Mutating a minibinder against carboxy-S-adenosyl-L-methionine synthase

The target is carboxy-S-adenosyl-L-methionine synthase from Pseudomonas savastanoi pv. phaseolicola.

Target sequence: MSKETDRIFAQPLAQVPDFAFNEDVVRVFPDMIKRSVPGYPTIVENLGVLAAQFAQPDTVLYDLGSSLGAVTQALRRHVRSEGCEVIAIDNSSAMVERCREYLNAQNSMFQELLPVQVIEGDILALEFKPASVVALNFTLQFIAPEQRLILLGRIRDALVPGGALILSEKLRFDDEQEHALLTDLHIAFKRANGYSDLEIAQKRSAIENVMKPDSLEEHRQRLLAAGFSKVVPWFQCLNFTSLIALP

Starting binder sequence: SDEEDREFARALARIILPDMKRIYPDNEDYAPFFADDDAALEAIVDSLKENLSRDDIIKFLFLIF

This is the structural model for those sequences.
Amino acid sequence: MSKETDRIFAQPLAQVPDFAFNEDVVRVFPDMIKRSVPGYPTIVENLGVLAAQFAQPDTVLYDLGSSLGAVTQALRRHVRSEGCEVIAIDNSSAMVERCREYLNAQNSMFQELLPVQVIEGDILALEFKPASVVALNFTLQFIAPEQRLILLGRIRDALVPGGALILSEKLRFDDEQEHALLTDLHIAFKRANGYSDLEIAQKRSAIENVMKPDSLEEHRQRLLAAGFSKVVPWFQCLNFTSLIALP
Amino acid sequence: SDEEDREFARALARIILPDMKRIYPDNEDYAPFFADDDAALEAIVDSLKENLSRDDIIKFLFLIF
Repeated sequence: MSKETDRIFAQPLAQVPDFAFNEDVVRVFPDMIKRSVPGYPTIVENLGVLAAQFAQPDTVLYDLGSSLGAVTQALRRHVRSEGCEVIAIDNSSAMVERCREYLNAQNSMFQELLPVQVIEGDILALEFKPASVVALNFTLQFIAPEQRLILLGRIRDALVPGGALILSEKLRFDDEQEHALLTDLHIAFKRANGYSDLEIAQKRSAIENVMKPDSLEEHRQRLLAAGFSKVVPWFQCLNFTSLIALP
Repeated sequence: SDEEDREFARALARIILPDMKRIYPDNEDYAPFFADDDAALEAIVDSLKENLSRDDIIKFLFLIF
């Protein structure tokens, strides 16, 4: 009798049940992001506040890459400009389905919210209506690098006078010491918010091989090349930033 | 590759599971997964891959890491 044989045959028939990907699991994701992204609640809430300053009557407010709809909800909470609507677009059927559920709950809790349309689609194929606010909240990095300038140009062309793009991104820093410091501080932030960093450290380089963050200067130059006249950083917390771009 | 995609999903599962344990410590539907053994982890990986695209998983990991 071998001990290896005993282990094999002694394994209980305790099957691990299927892991249900349901509303309880989905609700973990906003908390997970909040604890991972320094300043995330500030960025999202103030996206709504800033949008209220730039919104113009009878225009669209776009939430591009809307995911679970946090920005869309913030836009609807803060913007009251007459004749506006929010268009939320994401290419994930899972995110779109859940976003609609969250917006239905928001509709039940609040009065006088802007109308909203949630679209499952590709923002690169979108035909923009005249817009006063466009949000790219942690979305541009997932667009192929060669398409980013083209998309930004189309956004610039769709923005009415007095409108704005609000762009939020994770940053790389060209200075090696600066980048190392802010990477370490981001890890410290996550650890302070209850994350273990073991598998994070193992997987960071693999993720960065797939999706490398741009620097603030790269974002600024790309926006200027797309035809925006001003780029105004309004927030930075560690290696995360949010920018206002004026057409 | 499929194995690379599973490794990304596994990384996300390892982050989700502690949050679920913290938020839902007494939920019997999730209790079988809190042992954090290989079978429990792979069941979560299977569910993540069934319900989220590769791009969804990478987007979350990019922000987290």

All structures and binding effects described here are computed, and only experiments could confirm them.

Step 1. Problem: The binder's loop residue Tyr24 hydrogen-bonds to target Asp24, while Phe62 in helix 4 touches target Gln141, Phe142, Lys170, Ile207, Met211 and Pro213. What do Tyr24→Phe and Phe62→Ile do? Solution: Predicted affinity hardly moves, so the starting design remains the current lead. Phe24 loses the hydrogen bond but rests against target Asp24 and Arg27. Ile62 keeps only target Phe142 and Met211, which may be enough hydrophobic contact here.

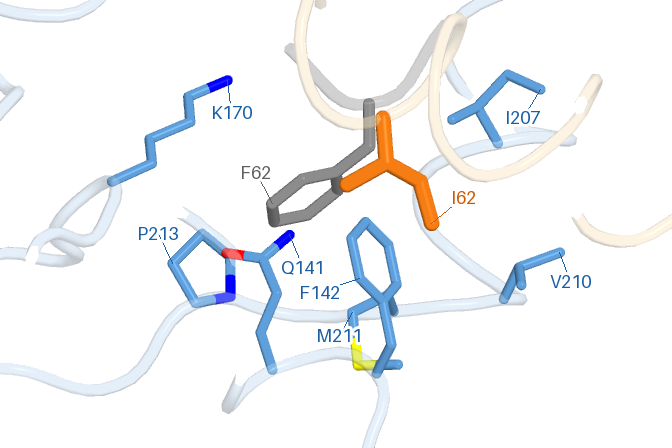
Phe62→Ile, with the old side chain gray, the new one orange, and target residues including Phe142 and Met211 blue. In every panel, a dashed line is a polar contact in that particular model; some don't hold up in repeat predictions, and the text doesn't count them.

Step 2. Problem: Binder Ile15 in helix 1 lies against target Met32 and Tyr195. The terminal Phe65 touches target Ile200, Lys203, Arg204 and Ile207. How do Ile15→Phe and Phe65→Tyr fare? Solution: The pair is predicted to boost binding and becomes the current lead. The pose shifts, Phe15 additionally reaches target Lys190, and a backbone hydrogen bond from position 65 moves from target Lys170 to Lys190. The larger Phe15 may fill its site better, though either mutation could be responsible.

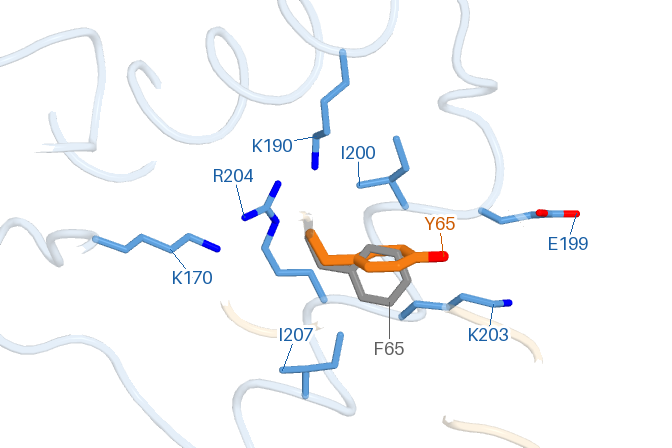
Phe65→Tyr near target Lys170, Lys190, Ile200, Lys203, Arg204 and Ile207.

Step 3. Problem: Binder Phe15 contacts target Met32, Lys190 and Tyr195, and Phe62 sits among target Phe142, Met211 and their neighbors. What follows from Phe15→Gln and Phe62→Glu? Solution: Predicted affinity falls, and neither is kept. Gln15 hydrogen-bonds to target Ser36 and Lys190, while Glu62 retains only target Phe142 and Met211. The new bonds probably cannot repay removing two rings and placing a charge against nonpolar side chains.

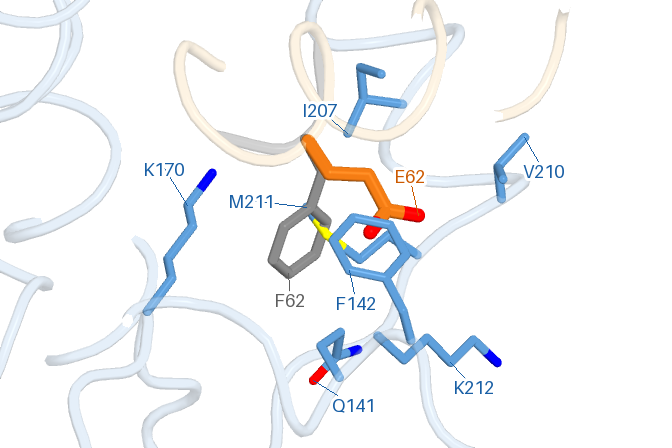
Phe62→Glu near target Gln141, Phe142, Lys170 and Met211.

Step 4. Problem: Binder Asp19 in helix 1 touches target Val28, Met32 and Tyr195 and forms a salt bridge with Arg35. Binder Tyr24 bonds to target Asp24. What happens with Asp19→Thr and Tyr24→Phe? Solution: A slight predicted gain makes this the current lead. Thr19 gives up the salt bridge, keeps a hydrogen bond to target Tyr195 and adds contact with Asp31, while Phe24 leans on target Arg27. A neutral residue may sit more comfortably beside the target's Val28 and acidic Asp31.

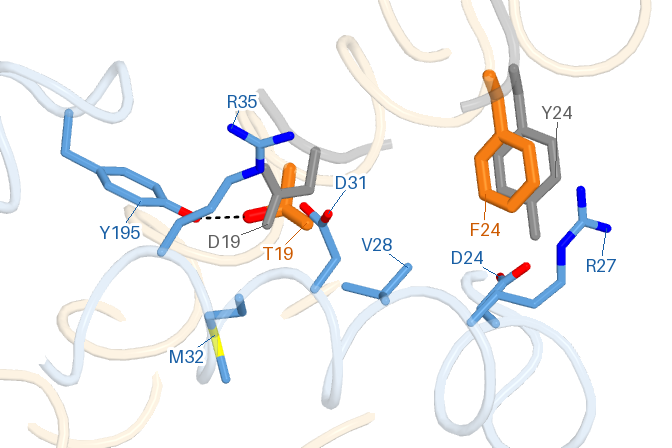
Asp19→Thr and Tyr24→Phe near target Asp24, Arg27, Val28, Asp31 and Tyr195.

Step 5. Problem: Binder Phe33 in helix 2 meets target Val16 and Pro17, and Lys59 in helix 4 meets target Phe142. What is the effect of Phe33→Ile and Lys59→Phe? Solution: The change is computed to be neutral, and the current lead stays. Ile33 moves to target Leu13, and Phe59 adds target Phe138. Packing gained at one site may offset packing lost at the other.

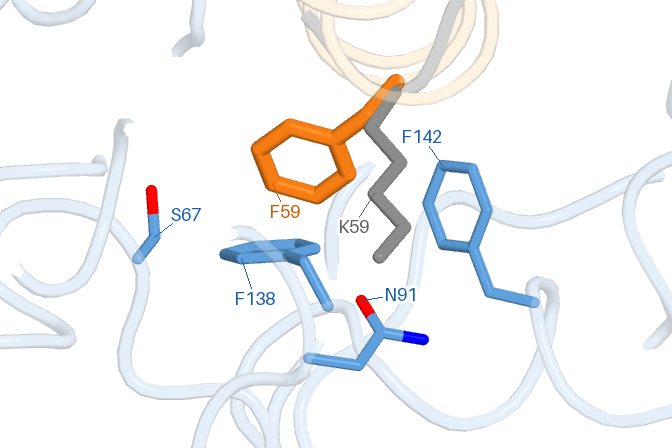
Lys59→Phe near target Ser67, Asn91, Phe138 and Phe142.

Step 6. Problem: Binder Pro18 in helix 1 rests on target Tyr195, and Leu63 in helix 4 on target Val37 and Phe138. Where do Pro18→Leu and Leu63→Met take the design? Solution: They bring a slight predicted loss and are dropped. Leu18 adds target Leu198, and Met63 keeps the same partners. Nearby, binder Arg22 loses its bonds to target Asp31 and Tyr195, which may account for the cost.

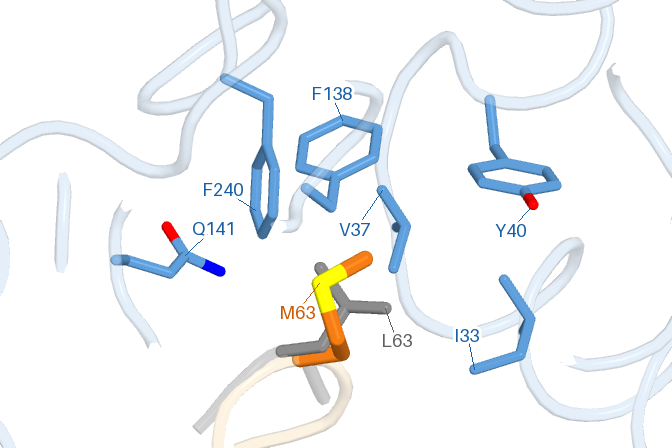
Leu63→Met near target Ile33, Val37 and Phe138.

Step 7. Problem: Binder Phe62 spans the target patch around Phe142 and Met211, with a backbone hydrogen bond to Lys170. Binder Tyr65 lies along target Ile200, Lys203 and Ile207. What comes of Phe62→Ile and Tyr65→Gln? Solution: Predicted affinity falls sharply, so the current lead stands. Ile62 loses target Lys170, Lys212 and Pro213, and Gln65 leaves both target isoleucines for Lys170 and Met211. Since Ile62 is tolerated in step 1, the polar glutamine or the combination seems the likelier cause.

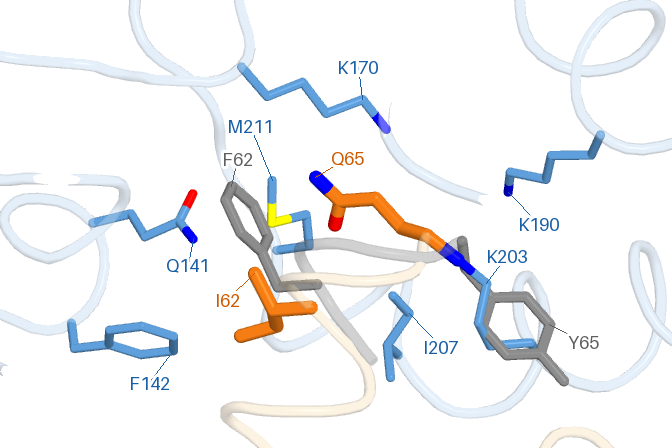
Phe62→Ile and Tyr65→Gln near target Phe142, Lys170, Ile207 and Met211.

Step 8. Problem: Binder Ile16 in helix 1 touches target Phe19, Val28 and Phe29, and Ile64 in helix 4 touches target Met32 and Ser36. How do Ile16→Val and Ile64→Val compare? Solution: Predicted binding is about level, and the isoleucines stay. Val16 keeps only target Phe29, while Val64 preserves both partners and a backbone hydrogen bond to target Lys190. A smaller branched hydrophobe apparently suffices at both sites.

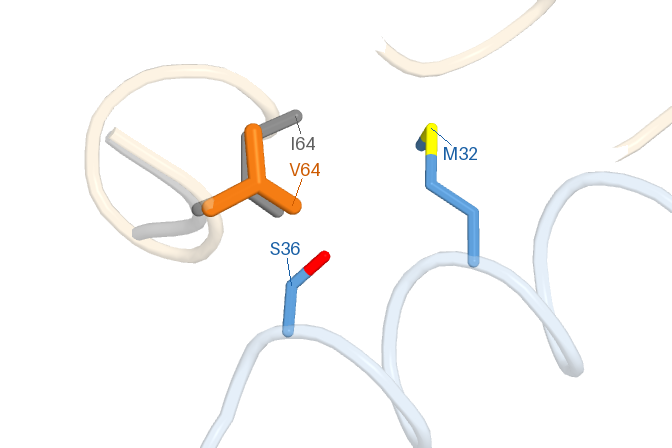
Ile64→Val beside target Met32 and Ser36.

Step 9. Problem: Binder Lys59 contacts target Phe142, and Tyr65 covers target Ile200, Lys203 and Ile207. What do Lys59→Arg and Tyr65→His bring? Solution: The pair is computed to be unfavorable and is set aside. Arg59 gains a salt bridge with target Asp90, and His65 a hydrogen bond to target Glu208. As in step 7, however, position 65 leaves both target isoleucines, suggesting that nonpolar packing outweighs these polar additions.

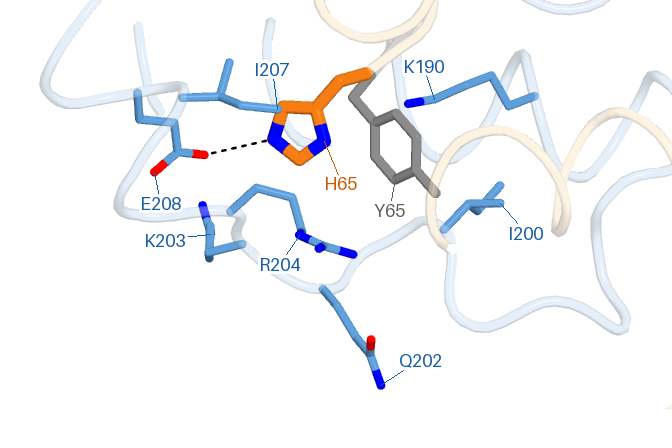
Tyr65→His near target Ile200, Lys203, Arg204, Ile207 and Glu208.

Step 10. Problem: Binder Phe15 nestles against target Met32, Lys190 and Tyr195, while Ala43 in helix 3 grazes target Val16 and Pro17. What results from Phe15→Gln and Ala43→Trp? Solution: The predicted loss is large, and both are discarded. The binder cannot be placed reliably, so contacts offer no explanation. Gln15 also appears in the unfavorable step 3, but the bulky tryptophan could contribute too.

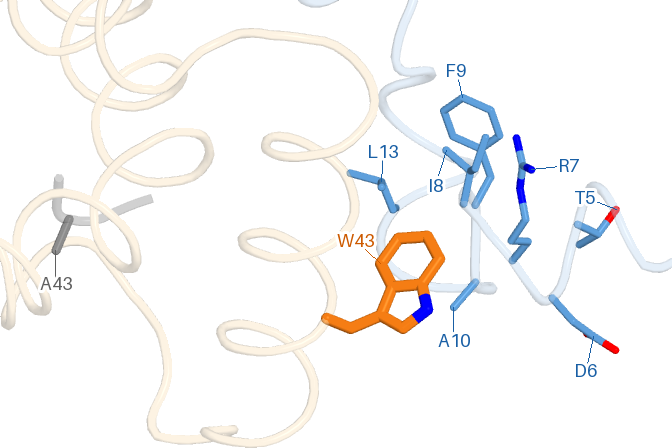
Ala43→Trp, with the old binder laid onto the new pose, near target Ile8, Phe9 and Leu13.

Step 11. Problem: Binder Phe24 touches target Arg27, and Tyr65 still touches target Ile200, Lys203 and Ile207. How does the design respond to Phe24→Tyr and Tyr65→Ile? Solution: Predicted affinity holds steady, leaving the current lead in place. Tyr24 keeps target Arg27. Ile65 meets target Lys203 and Arg204 and preserves backbone hydrogen bonds to Lys190 and Arg204. It too leaves the target isoleucines, so that loss alone cannot explain steps 7 and 9. Hydrophobic character or backbone placement may matter more.

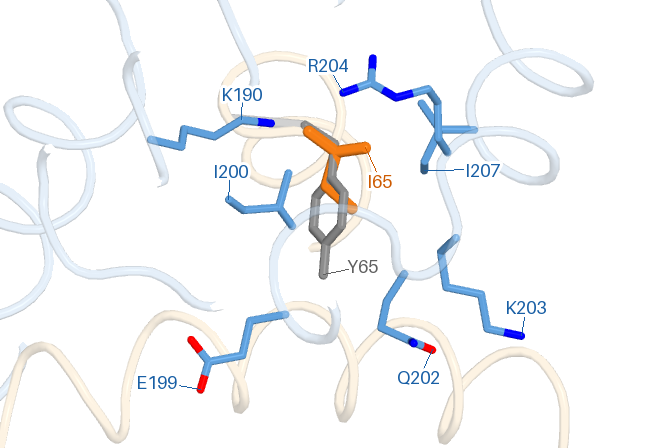
Tyr65→Ile near target Lys190, Ile200, Lys203 and Arg204.

Step 12. Problem: Binder Arg22 in helix 1 forms a salt bridge with target Asp31, bonds to Tyr195 and sits by the like-charged Arg35. Binder Ile44 in helix 3 touches target Phe19. What do Arg22→Ser and Ile44→Phe do? Solution: They are predicted to diminish binding and are not retained. Ser22 only hydrogen-bonds to target Arg35, and Phe44 finds no lasting partner. Losing the salt bridge, the helix 3 contact or both is a plausible cause.

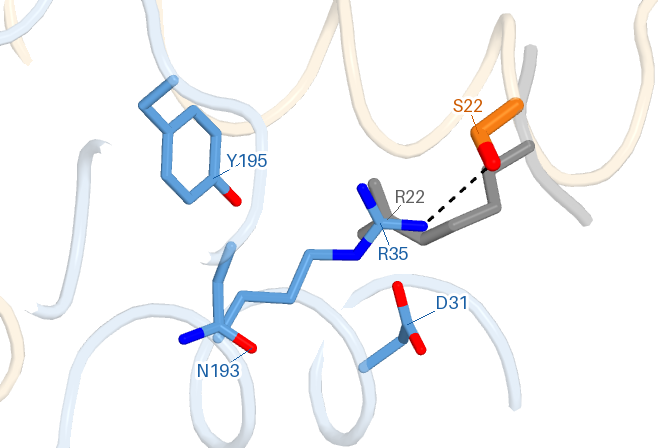
Arg22→Ser near target Asp31, Arg35, Asn193 and Tyr195.

Step 13. Problem: Binder Arg22 faces both Asp31 and Arg35 on the target, and Ala39 in helix 3 just brushes target Val16. What follows from Arg22→Glu and Ala39→Lys? Solution: The result is computed to be neutral, so the current lead is unchanged. Glu22 forms a salt bridge with target Arg35, while Lys39 makes no consistent contact. With opposite target charges adjacent, position 22 can apparently pair with either.

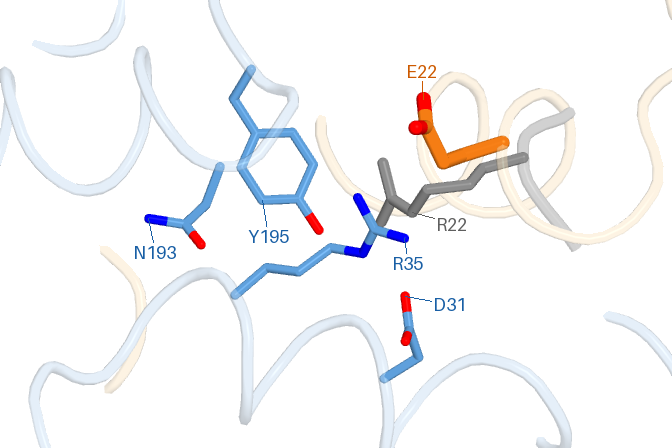
Arg22→Glu near target Asp31, Arg35, Asn193 and Tyr195.

Step 14. Problem: Binder Pro32 in helix 2 skims target Gln15, Val16 and Pro17, and Ser47 in helix 3 hydrogen-bonds to the backbone of target Phe19. How do Pro32→Asp and Ser47→Phe fare? Solution: Predicted affinity rises slightly, and this becomes the current lead. Phe47 trades the hydrogen bond for contact with target Phe21 and Val25, while Asp32 scarcely reaches target Leu13. The hydrophobic packing is the likelier source, although neither mutation is tested alone.

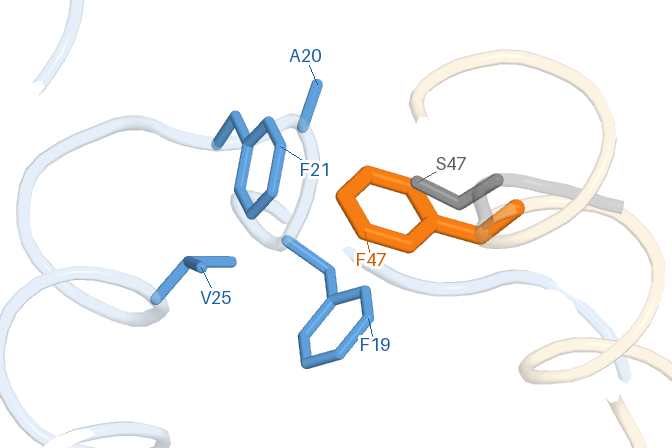
Ser47→Phe near target Phe19, Ala20, Phe21 and Val25.

Step 15. Problem: In binder helix 4, Asp55 has no regular target partner, and Ile58 lightly contacts target Val210 and Met211. What happens with Asp55→Ser and Ile58→Glu? Solution: A predicted loss leaves the current lead as it is. Ser55 remains unengaged, while Glu58 presses against target Val210 and Met211. Holding a carboxylate on this nonpolar surface probably costs favorable interactions with water.

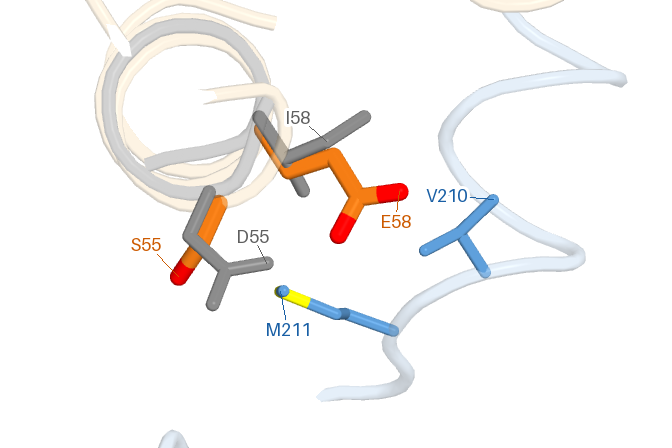
Ile58→Glu and Asp55→Ser, shown with target Val210 and Met211.

The best design overall comes from step 14 and is predicted to bind far better than the start. It carries Ile15→Phe, Asp19→Thr, Tyr24→Phe, Pro32→Asp, Ser47→Phe and Phe65→Tyr.

Final binder sequence: SDEEDREFARALARFILPTMKRIFPDNEDYADFFADDDAALEAIVDFLKENLSRDDIIKFLFLIY

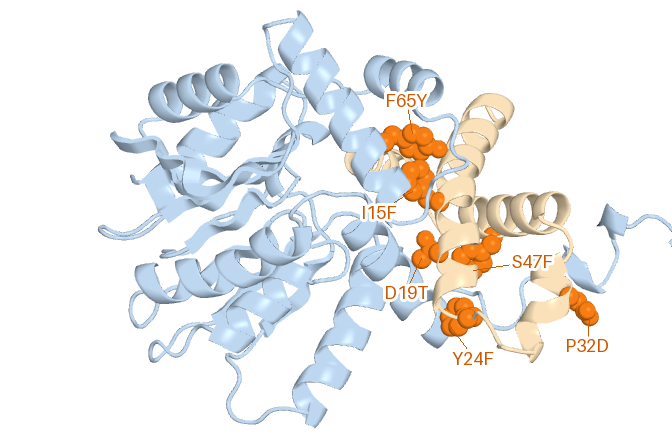
The final complex, with the target pale blue, the binder pale orange and side chains that differ from the start as orange spheres.

For this target, the predictions favor a broad hydrophobic face built mainly from binder helices 1 and 4. In helix 1, they favor an aromatic residue at 15 against target Met32, Lys190 and Tyr195, a branched hydrophobe at 16, and a small neutral hydrogen-bonding residue at 19. Position 22 appears to accept either charge, pairing with target Asp31 or Arg35. In helix 3, a ring at 47 suits target Phe21 and Val25.

In helix 4, the modelled interface rests on nonpolar residues from 60 to 64, with Phe62 against target Phe142 and Met211. Position 65 accepts tyrosine or isoleucine, with its backbone bonded to target Lys190. Because the mutations come in pairs, individual assignments remain inferences. Still, the predictions argue against glutamine at 15, glutamate at 58 or 62, and glutamine or histidine at 65, even where these offer new hydrogen bonds.